Client: A glutamate sits on one of the target's helices, among aromatic and aliphatic neighbours. How does my nanobody meet it? The target is proteasome assembly chaperone 2 from Mortierellaceae.

Target: MMIKEPIDAESGTLPAFESTLVVAFPDVLMAGPKILLSSAHATSQGTSIPAWSHFCTTPVPTNKRSTASATTTAPSASSNRKKRAEENAIRYSAVPAGGIGLLTITIAPPTNEQSSYLCEAIVHQARVSGTKRIVLVAASNFSSKVQDTHIVQLHQEGLLGLAALPKNVSLGDHVLSTFLTLLTYIDIPTTALVHPAKKGTNLRETRTIIESLTRALGMAIGGPASAEFSSDKAFNYNTSTSEEEASVESMMYL

Starting nanobody: QVQLVESGGGLVQAGGSLRLSCAASGFTPDFFYARWYRQAPGKEREWVAAILFLLGFTYYADSVKGRFTISRDNAKNTVYLQMNSLKPEDTAVYYCNVVGRNPSGRFSEYWGQGTQVTVSA

The predicted pose of the binder on its target:
């Protein structure tokens, strides 16, 4: 259905994606990011893509889409730590066995418009890369009587033995919700794996949620590449992976 | 209620051109994703072109690639379809479809009533 278009090289800030793209946005437990970032390839070969501020900084002048001028004035120690975290907010790792790419976003865009810019860029890059399917994994903010992973299928079938996400359930994660909305209208087969979660979930329950999401991800990926994901590694993963940048994350655990 | 209104259809000879426009009547949502579809008599509606409104990326069906150009005007929340080198098989009712954000920030999908394009041999 969709036709390839010439790529504008000046607009491309994301790397070429693999045939299967696994995406995680920040969620209430950071479960999706932990699952992806703890994989062997993400740990050893993952790359920060310095593009978050390009899509997610609020423009000050109206004639430019991304301007950092408002975010670069009057710097402080906390402002400098924020800039470093933003430079590492988008990470990509290729897992050539099975043709899988892992795209992790660890900082949510502040506004709906910025979420839309990021989502458009990801979808466009997937299309020009020839990505055949997208898989999403999240501990998402929604209510359900089923305390297990739910599945959403776009442009493909199959429940993988999981509960379907009920119609009209609103996911409280605005970037994930925006991305799924766009993918409803873009003809790329998509599987979203979402587990109900809320802030303040205890460590035992968080481990159970990550175990459920990791198992569901393995089922959706299938084959040898499913071995990339370990719930034990994900549960123990610190989402701040740089020692120079770990100070922000350690202050969050007081 | 928001209603999309297409304009610019009509009768044209093969090899000719038309430009379709699509805009909202009344309240205008913030357009996010816009598409053109067409439906010939006795056939199913088919997708023609799409545009991601914020970054301006465009996509086309094989049957119209190189002849049709979708574009937008962000300030006016208007979608255009420039149709060149028209063929008799392009004869159809053309529909605009828009996914946009309402004032509450929620997405809704909107359809137009359609505009007739007739290409004579």
């Amino acid at each position: 259905m969709m036709i390839k278009e010439p790529i504008d090289a000046e607009s491309g800030t994301l790397p070429a994606f693999e045939s299967t793209l696994v995406v995680a946005f920040p969620d209430v437990l950071m479960a999706g990011p932990k699952i992806l970032l703890s994989s062997a390839h993400a740990t050893s070969q993952g790359t920060s893509i310095p593009a978050w501020s390009h899509f997610c900084t609020t423009p000050v002048p109206t004639n430019k889409r991304s301007t950092a001028s408002a975010t670069t004035t009057a710097p402080s120690a906390s402002s400098n730590r924020k800039k470093r975290a933003e430079e590492n907010a988008i990470r990509y790792s290729a897992v050539p066995a099975g043709g899988i790419g892992l795209l992790t976003i660890t900082i949510a865009p502040p506004t709906n418009e910025q979420s839309s810019y990021l989502c458009e860029a990801i979808v466009h890059q997937a299309r020009v890369s020839g990505t055949k399917r997208i898989v999403l994994v999240a501990a998402s903010n929604f209510s359900s009587k089923v305390q297990d992973t739910h599945i959403v299928q776009l442009h493909q079938e199959g429940l993988l033995g999981l509960a379907a996400l009920p119609k009209n359930v609103s996911l409280g994660d605005h970037v994930l919700s925006t991305f799924l909305t766009l993918l409803t209208y873009i003809d790329i087969p998509t599987t979203a794996l979402v587990h109900p979660a809320k802030k303040g979930t205890n460590l035992r329950e968080t481990r159970t949620i990550i175990e459920s999401l990791t198992r569901a991800l393995g089922m959706a990926i299938g084959g040898p590449a499913s071995a990339e994901f370990s719930s034990d590694k994900a549960f123990n993963y610190n989402t701040s992976t740089s020692e120079e940048e770990a100070s922000v994350e350690s202050m969050m655990y007081l | 209620q928001v209603q999309l209104v297409e304009s610019g259809g009509g009768l044209v000879q093969a090899g000719g051109s038309l430009r379709l426009s699509c805009a909202a009547s009344g309240f205008t949502p913030d357009f996010f994703y816009a598409r053109w579809y067409r439906q010939a008599p006795g056939k199913e509606r088919e997708w023609v072109a799409a545009i991601l409104f914020l970054l301006g990326f465009t996509y086309y069906a094989d049957s119209v690639k190189g002849r049709f150009t979708i574009s937008r005007d962000n300030a006016k929340n208007t979608v255009y379809l420039q149709m060149n080198s028209l063929k008799p098989e392009d004869t159809a009712v053309y529909y605009c479809n828009v996914v946009g954000r309402n004032p509450s920030g929620r997405f809704s999908e909107y359809w137009g009533q359609g505009t007739q394009v007739t290409v004579s041999a």

Consultant: That is target E120, numbering each chain sequentially rather than by an antibody scheme. Binder F32 in CDR1 and L52, L54 and L55 in CDR2 surround it, while CDR3 lies against target T178, T181 and Y185. All structures and binding changes here come from computation, not measurement.

Client: Each round alters the binder's best version so far, the incumbent. Is binding lower or higher after F32→T/R106→Y?

Consultant: Higher, by prediction, so both substitutions carry forward. F32 lies against target S116, E120 and L182, whereas the smaller threonine touches only E120. In CDR3, R106 grazes target S170, and tyrosine finds no stable partner. The binder repositions, but these contacts don't explain the gain.

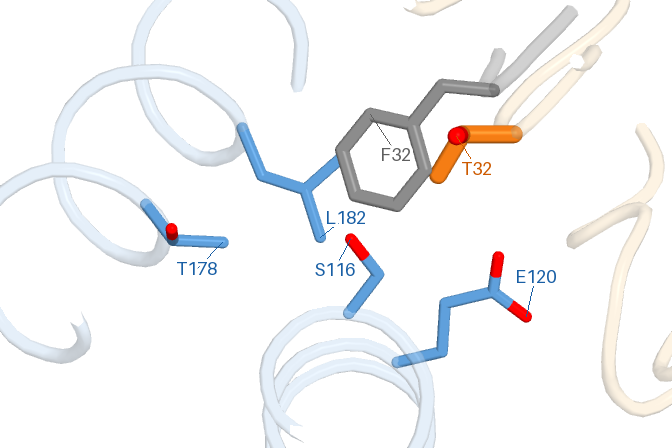
F32→T near target S116, E120, T178 and L182, with the old side chain gray, the new one orange and target residues blue. These views use one predicted model apiece and draw its polar contacts as dashes; the text follows the consensus of the predictions, so the two can differ.

Client: Does L55→F/F57→G improve binding, or is it a liability?

Consultant: It's a severe predicted liability, with no reliable placement of the binder. In the incumbent, L55 fits against target Y117, E120 and A121, its backbone hydrogen-bonding to E120, while F57 covers target P6 and H124. Crowding at 55, the missing ring at 57, or both could be responsible.

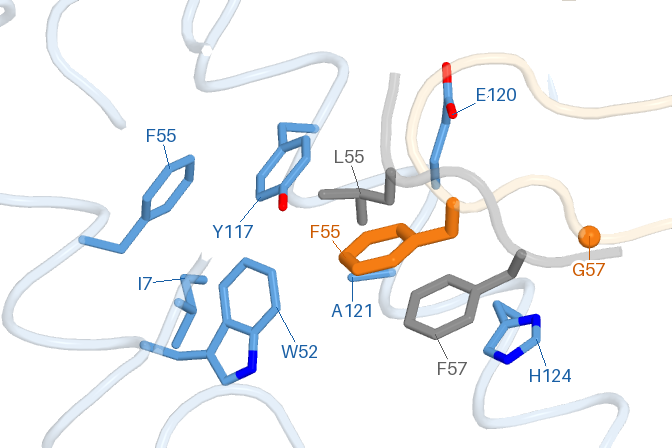
L55→F/F57→G near target W52, Y117, E120, A121 and H124.

Client: Does the F57→H variant gain or lose affinity against the incumbent?

Consultant: It loses a great deal of predicted affinity, and its pose is uncertain. Histidine keeps a ring but is smaller and more polar, which suggests that the contact with target P6 and H124 favors a hydrophobic face.

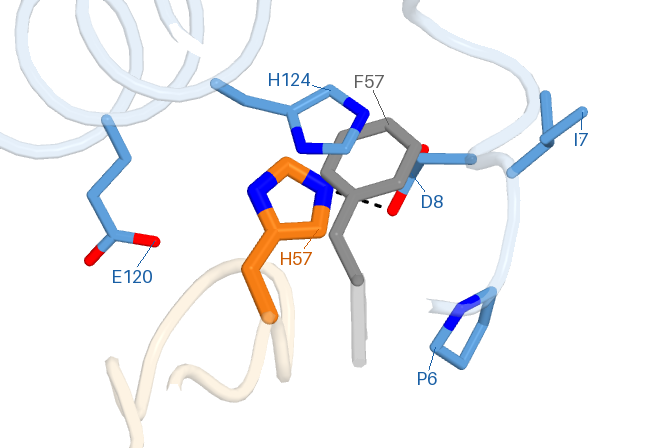
F57→H near target P6, I7, E120 and H124.

Client: How would R35→I/Y59→H/V99→F change engagement with the target?

Consultant: It sharply weakens modelled engagement, leaving no trustworthy pose. R35 in CDR1 hydrogen-bonds to the backbone of target Y185, which an isoleucine side chain cannot do. Y59 in CDR2 bonds to target H124 and rests on R127, and V99 in CDR3 sits against target Y185. With all three altered, the blame can't be assigned.

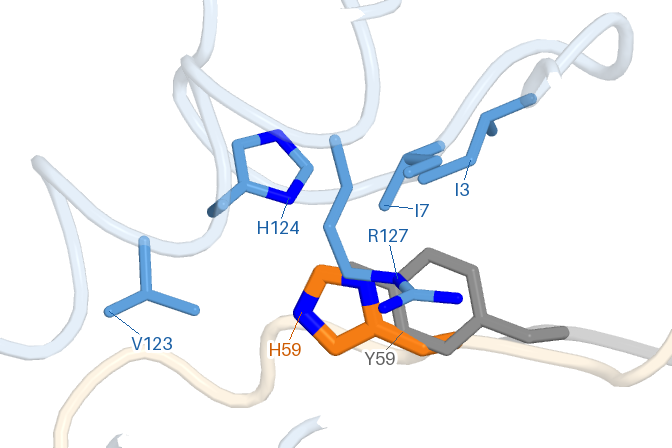
Y59→H near target V123, H124 and R127.

Client: Is binding lower or higher with L52→F/L55→M/G105→N?

Consultant: Predicted binding is higher, making this the incumbent. L52 touches target E120 and H124; phenylalanine keeps E120 and reaches the hydrophobic V123, L182 and I186. M55 retains the backbone bond to E120 and trades target A121 for W52. In CDR3, G105 only brushes target N112, whereas asparagine hydrogen-bonds to H174. The pose moves, and binder R101 loses its bond to target T178. Any of the three substitutions might supply the gain.

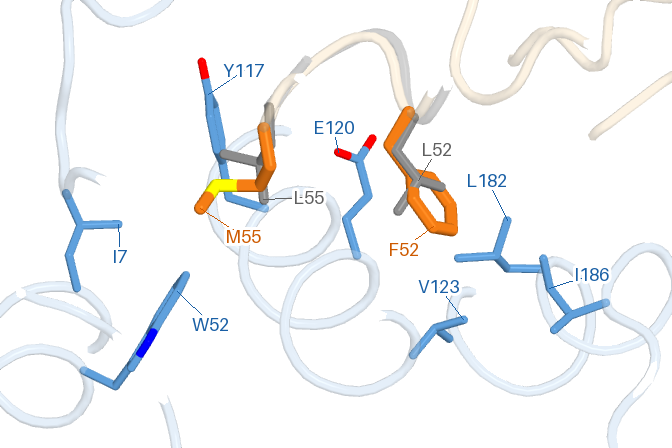
L52→F/L55→M near target W52, Y117, E120, V123, L182 and I186.

Client: Is F52→M/F53→Q/F57→M an improvement or a liability?

Consultant: A major liability in the prediction, with no dependable pose. Three CDR2 rings go together: F52 from the hydrophobic patch, F57 from target H124, and F53, which hardly reaches target E120. Flexible chains may replace those flat surfaces poorly.

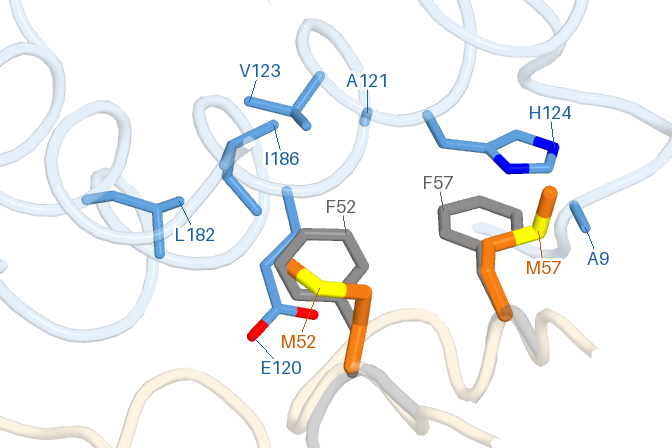
F52→M/F57→M, overlaid on the incumbent's pose, near target E120, V123, H124, L182 and I186.

Client: Does L54→N/V99→T/Y106→R gain or lose affinity?

Consultant: It loses heavily in computed affinity. N54 adds a hydrogen bond to target E120 but gives up leucine's contact with S116. T99 touches target Y185 as valine does, and neither residue at 106 has a steady partner. The binder shifts: its W47 and Y59 meet target M1 and I3, R101 regains its bond to target T178, and M55 leaves target W52. Perhaps the polar replacements at 54 and 99 cost more in shed water than the new bonds repay.

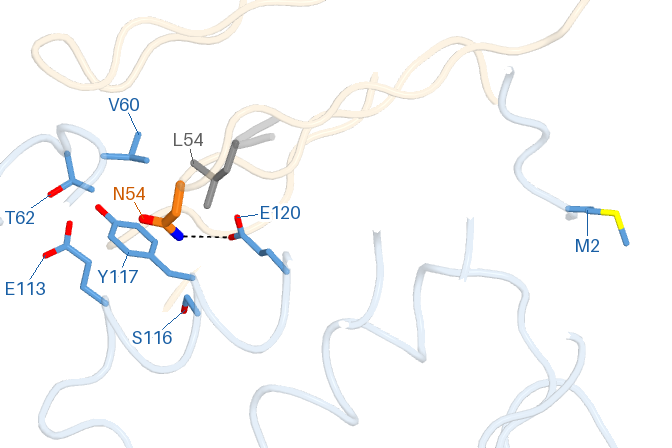
L54→N near target E113, S116, Y117 and E120.

Client: How would F107→G change engagement?

Consultant: It strengthens predicted engagement and is kept. F107 in CDR3 leans on target T178 and T181; glycine instead hydrogen-bonds to T181 through its backbone. The binder resettles, with F52 reaching target H124 and R101 lying against target H174 and T178. Removing the ring probably lets the loop approach more closely.

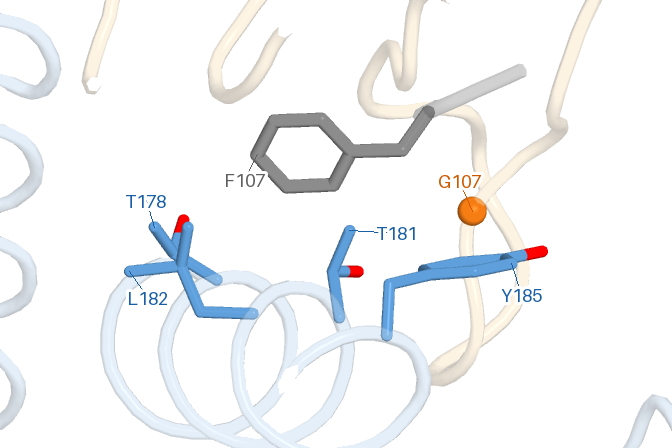
F107→G near target T178, T181, L182 and Y185.

Client: Is binding lower or higher after Y33→F?

Consultant: Much lower, as modelled. Y33 in CDR1 hydrogen-bonds to target R127 and touches I186. Phenylalanine lacks the hydroxyl and lies against target L182, Y185 and I186, while binder F52 loses L182. The hydroxyl seems to hold the ring in a position that extra hydrophobic contact cannot make up for.

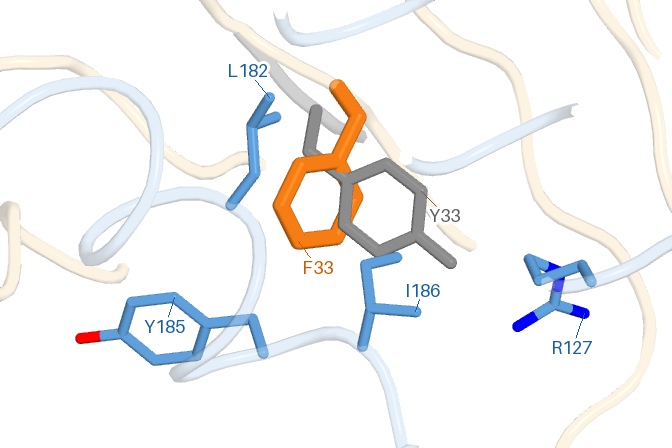
Y33→F near target R127, L182, Y185 and I186.

Client: Does Y33→H/Y59→F/S104→T help or hurt?

Consultant: It is predicted to hurt badly, and no convincing pose emerges. Both tyrosine hydroxyls disappear, Y33's to target R127 and Y59's to target H124. S104 in CDR3, whose backbone bonds to target S177, also becomes branched. Losing the hydroxyls is a plausible cause, though the effects can't be separated.

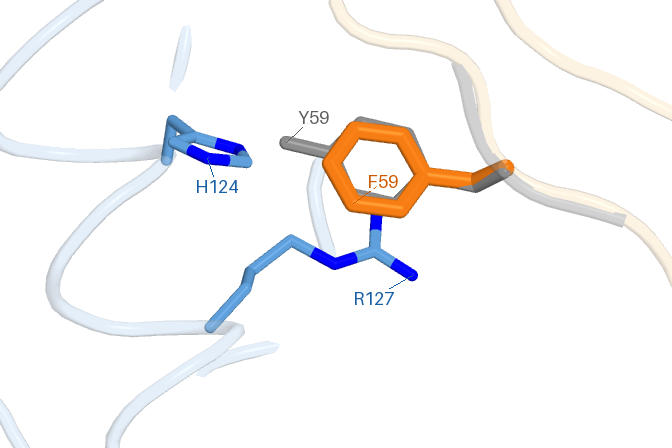
Y59→F, overlaid on the incumbent's pose, near target H124 and R127.

Client: Does the R101→Q variant gain or lose affinity?

Consultant: It gains predicted affinity and takes over as incumbent. R101 hydrogen-bonds to target H174 and S177 and touches T178. Glutamine bonds to T178 and nestles against it and T181. A shorter, neutral amide apparently suits these threonines better.

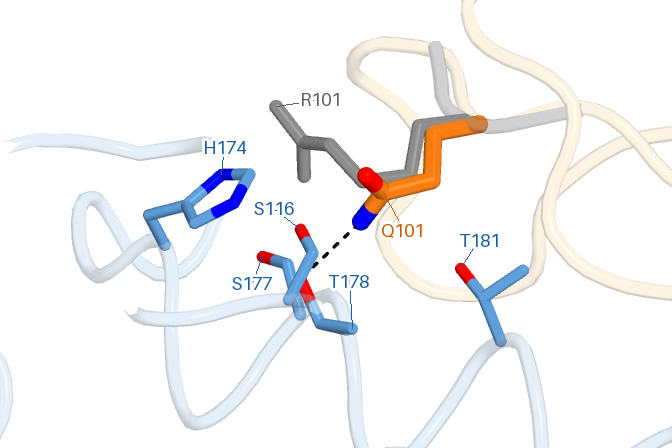
R101→Q near target H174, S177, T178 and T181.

Client: How would F57→H change engagement on this incumbent?

Consultant: It greatly weakens computed engagement. Histidine still touches target H124, and binder M55 picks up target A121. However, Y33 loses its bond to target R127, and N105 loses the bonds it now makes to the backbone of target V169 and L171. The polar ring may unsettle how the whole binder sits.

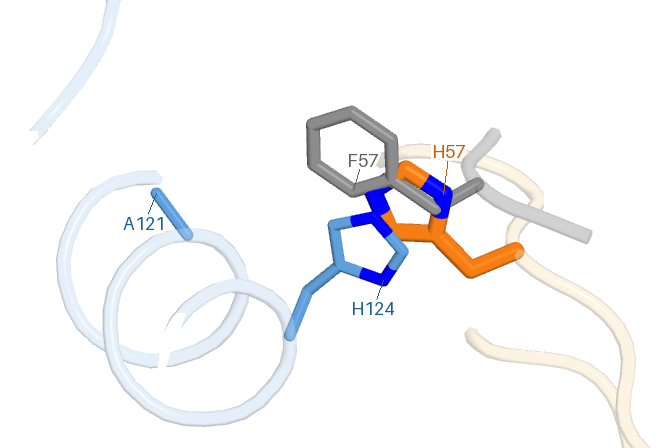
F57→H near target A121 and H124.

Client: Is binding lower or higher with Y33→F/F52→L/N105→E?

Consultant: Far lower, by prediction. F33 again lacks the bond to target R127, and L52 keeps only target E120. N105 bonds to target V169, L171, S177 and T181, whereas glutamate merely skims N168; its carboxylate cannot donate hydrogen bonds as an amide does. Binder Q101 also loses its packing against target T178. Y33→F is costly alone, so the others' shares are unclear.

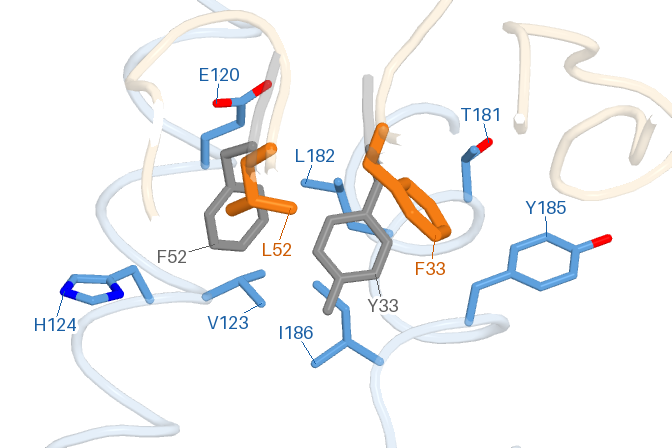
Y33→F/F52→L near target E120, V123, H124, L182, Y185 and I186.

Client: Does Q101→Y improve binding, or is it a liability?

Consultant: It's a predicted liability. Tyrosine trades glutamine's bond to target T178 for one to H174, touching S177 and T178 but leaving T181. Binder F57 gains target A9, yet N105 comes away from target V169 and L171. The bulky ring may displace that part of CDR3.

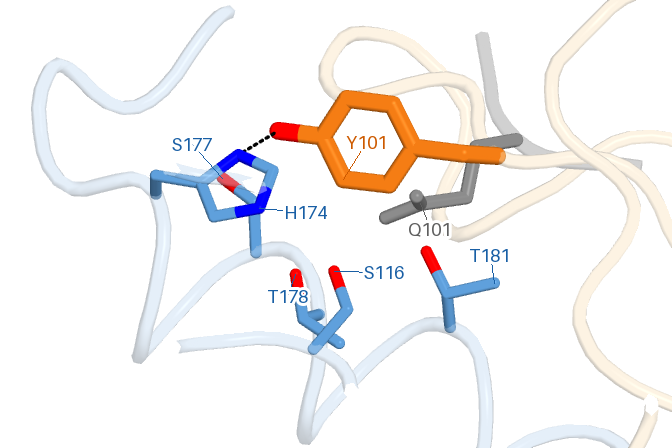
Q101→Y near target H174, S177, T178 and T181.

Client: Which design comes out best?

Consultant: The one carrying F32→T/L52→F/L55→M/R101→Q/G105→N/R106→Y/F107→G. Its predicted binding is far better than the start's, and its interface is confidently modelled, with Y106 now resting on target V152, K167 and L180.

Final nanobody: QVQLVESGGGLVQAGGSLRLSCAASGFTPDFTYARWYRQAPGKEREWVAAIFFLMGFTYYADSVKGRFTISRDNAKNTVYLQMNSLKPEDTAVYYCNVVGQNPSNYGSEYWGQGTQVTVSA

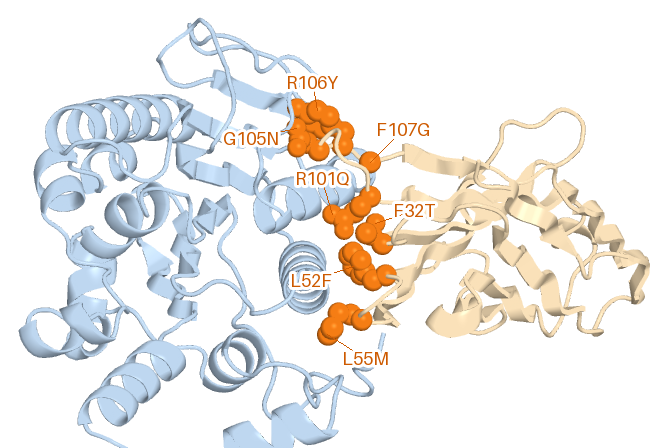
The final complex, target pale blue and binder pale orange, with side chains that differ from the start as orange spheres.

Client: What does this target want from a binder?

Consultant: The predictions favor a hydrophobic CDR2 around target E120: F52 reaching the V123, L182 and I186 patch, L54 and M55 bonding to E120 through their backbones, and F57 against H124. Beside it, they favor hydrogen bonds from binder Y33 to target R127, Y59 to H124, and R35 to the backbone of Y185, whose side chain meets binder V99 and E109. In CDR3, they favor neutral amides at 101 and 105 and glycine at 107, close to target T178 and T181.

Single substitutions argue most directly against removing the hydroxyl at 33, histidine at 57, arginine or tyrosine at 101, and phenylalanine at 107. The other preferences rest on contacts and combined substitutions, so they are less certain.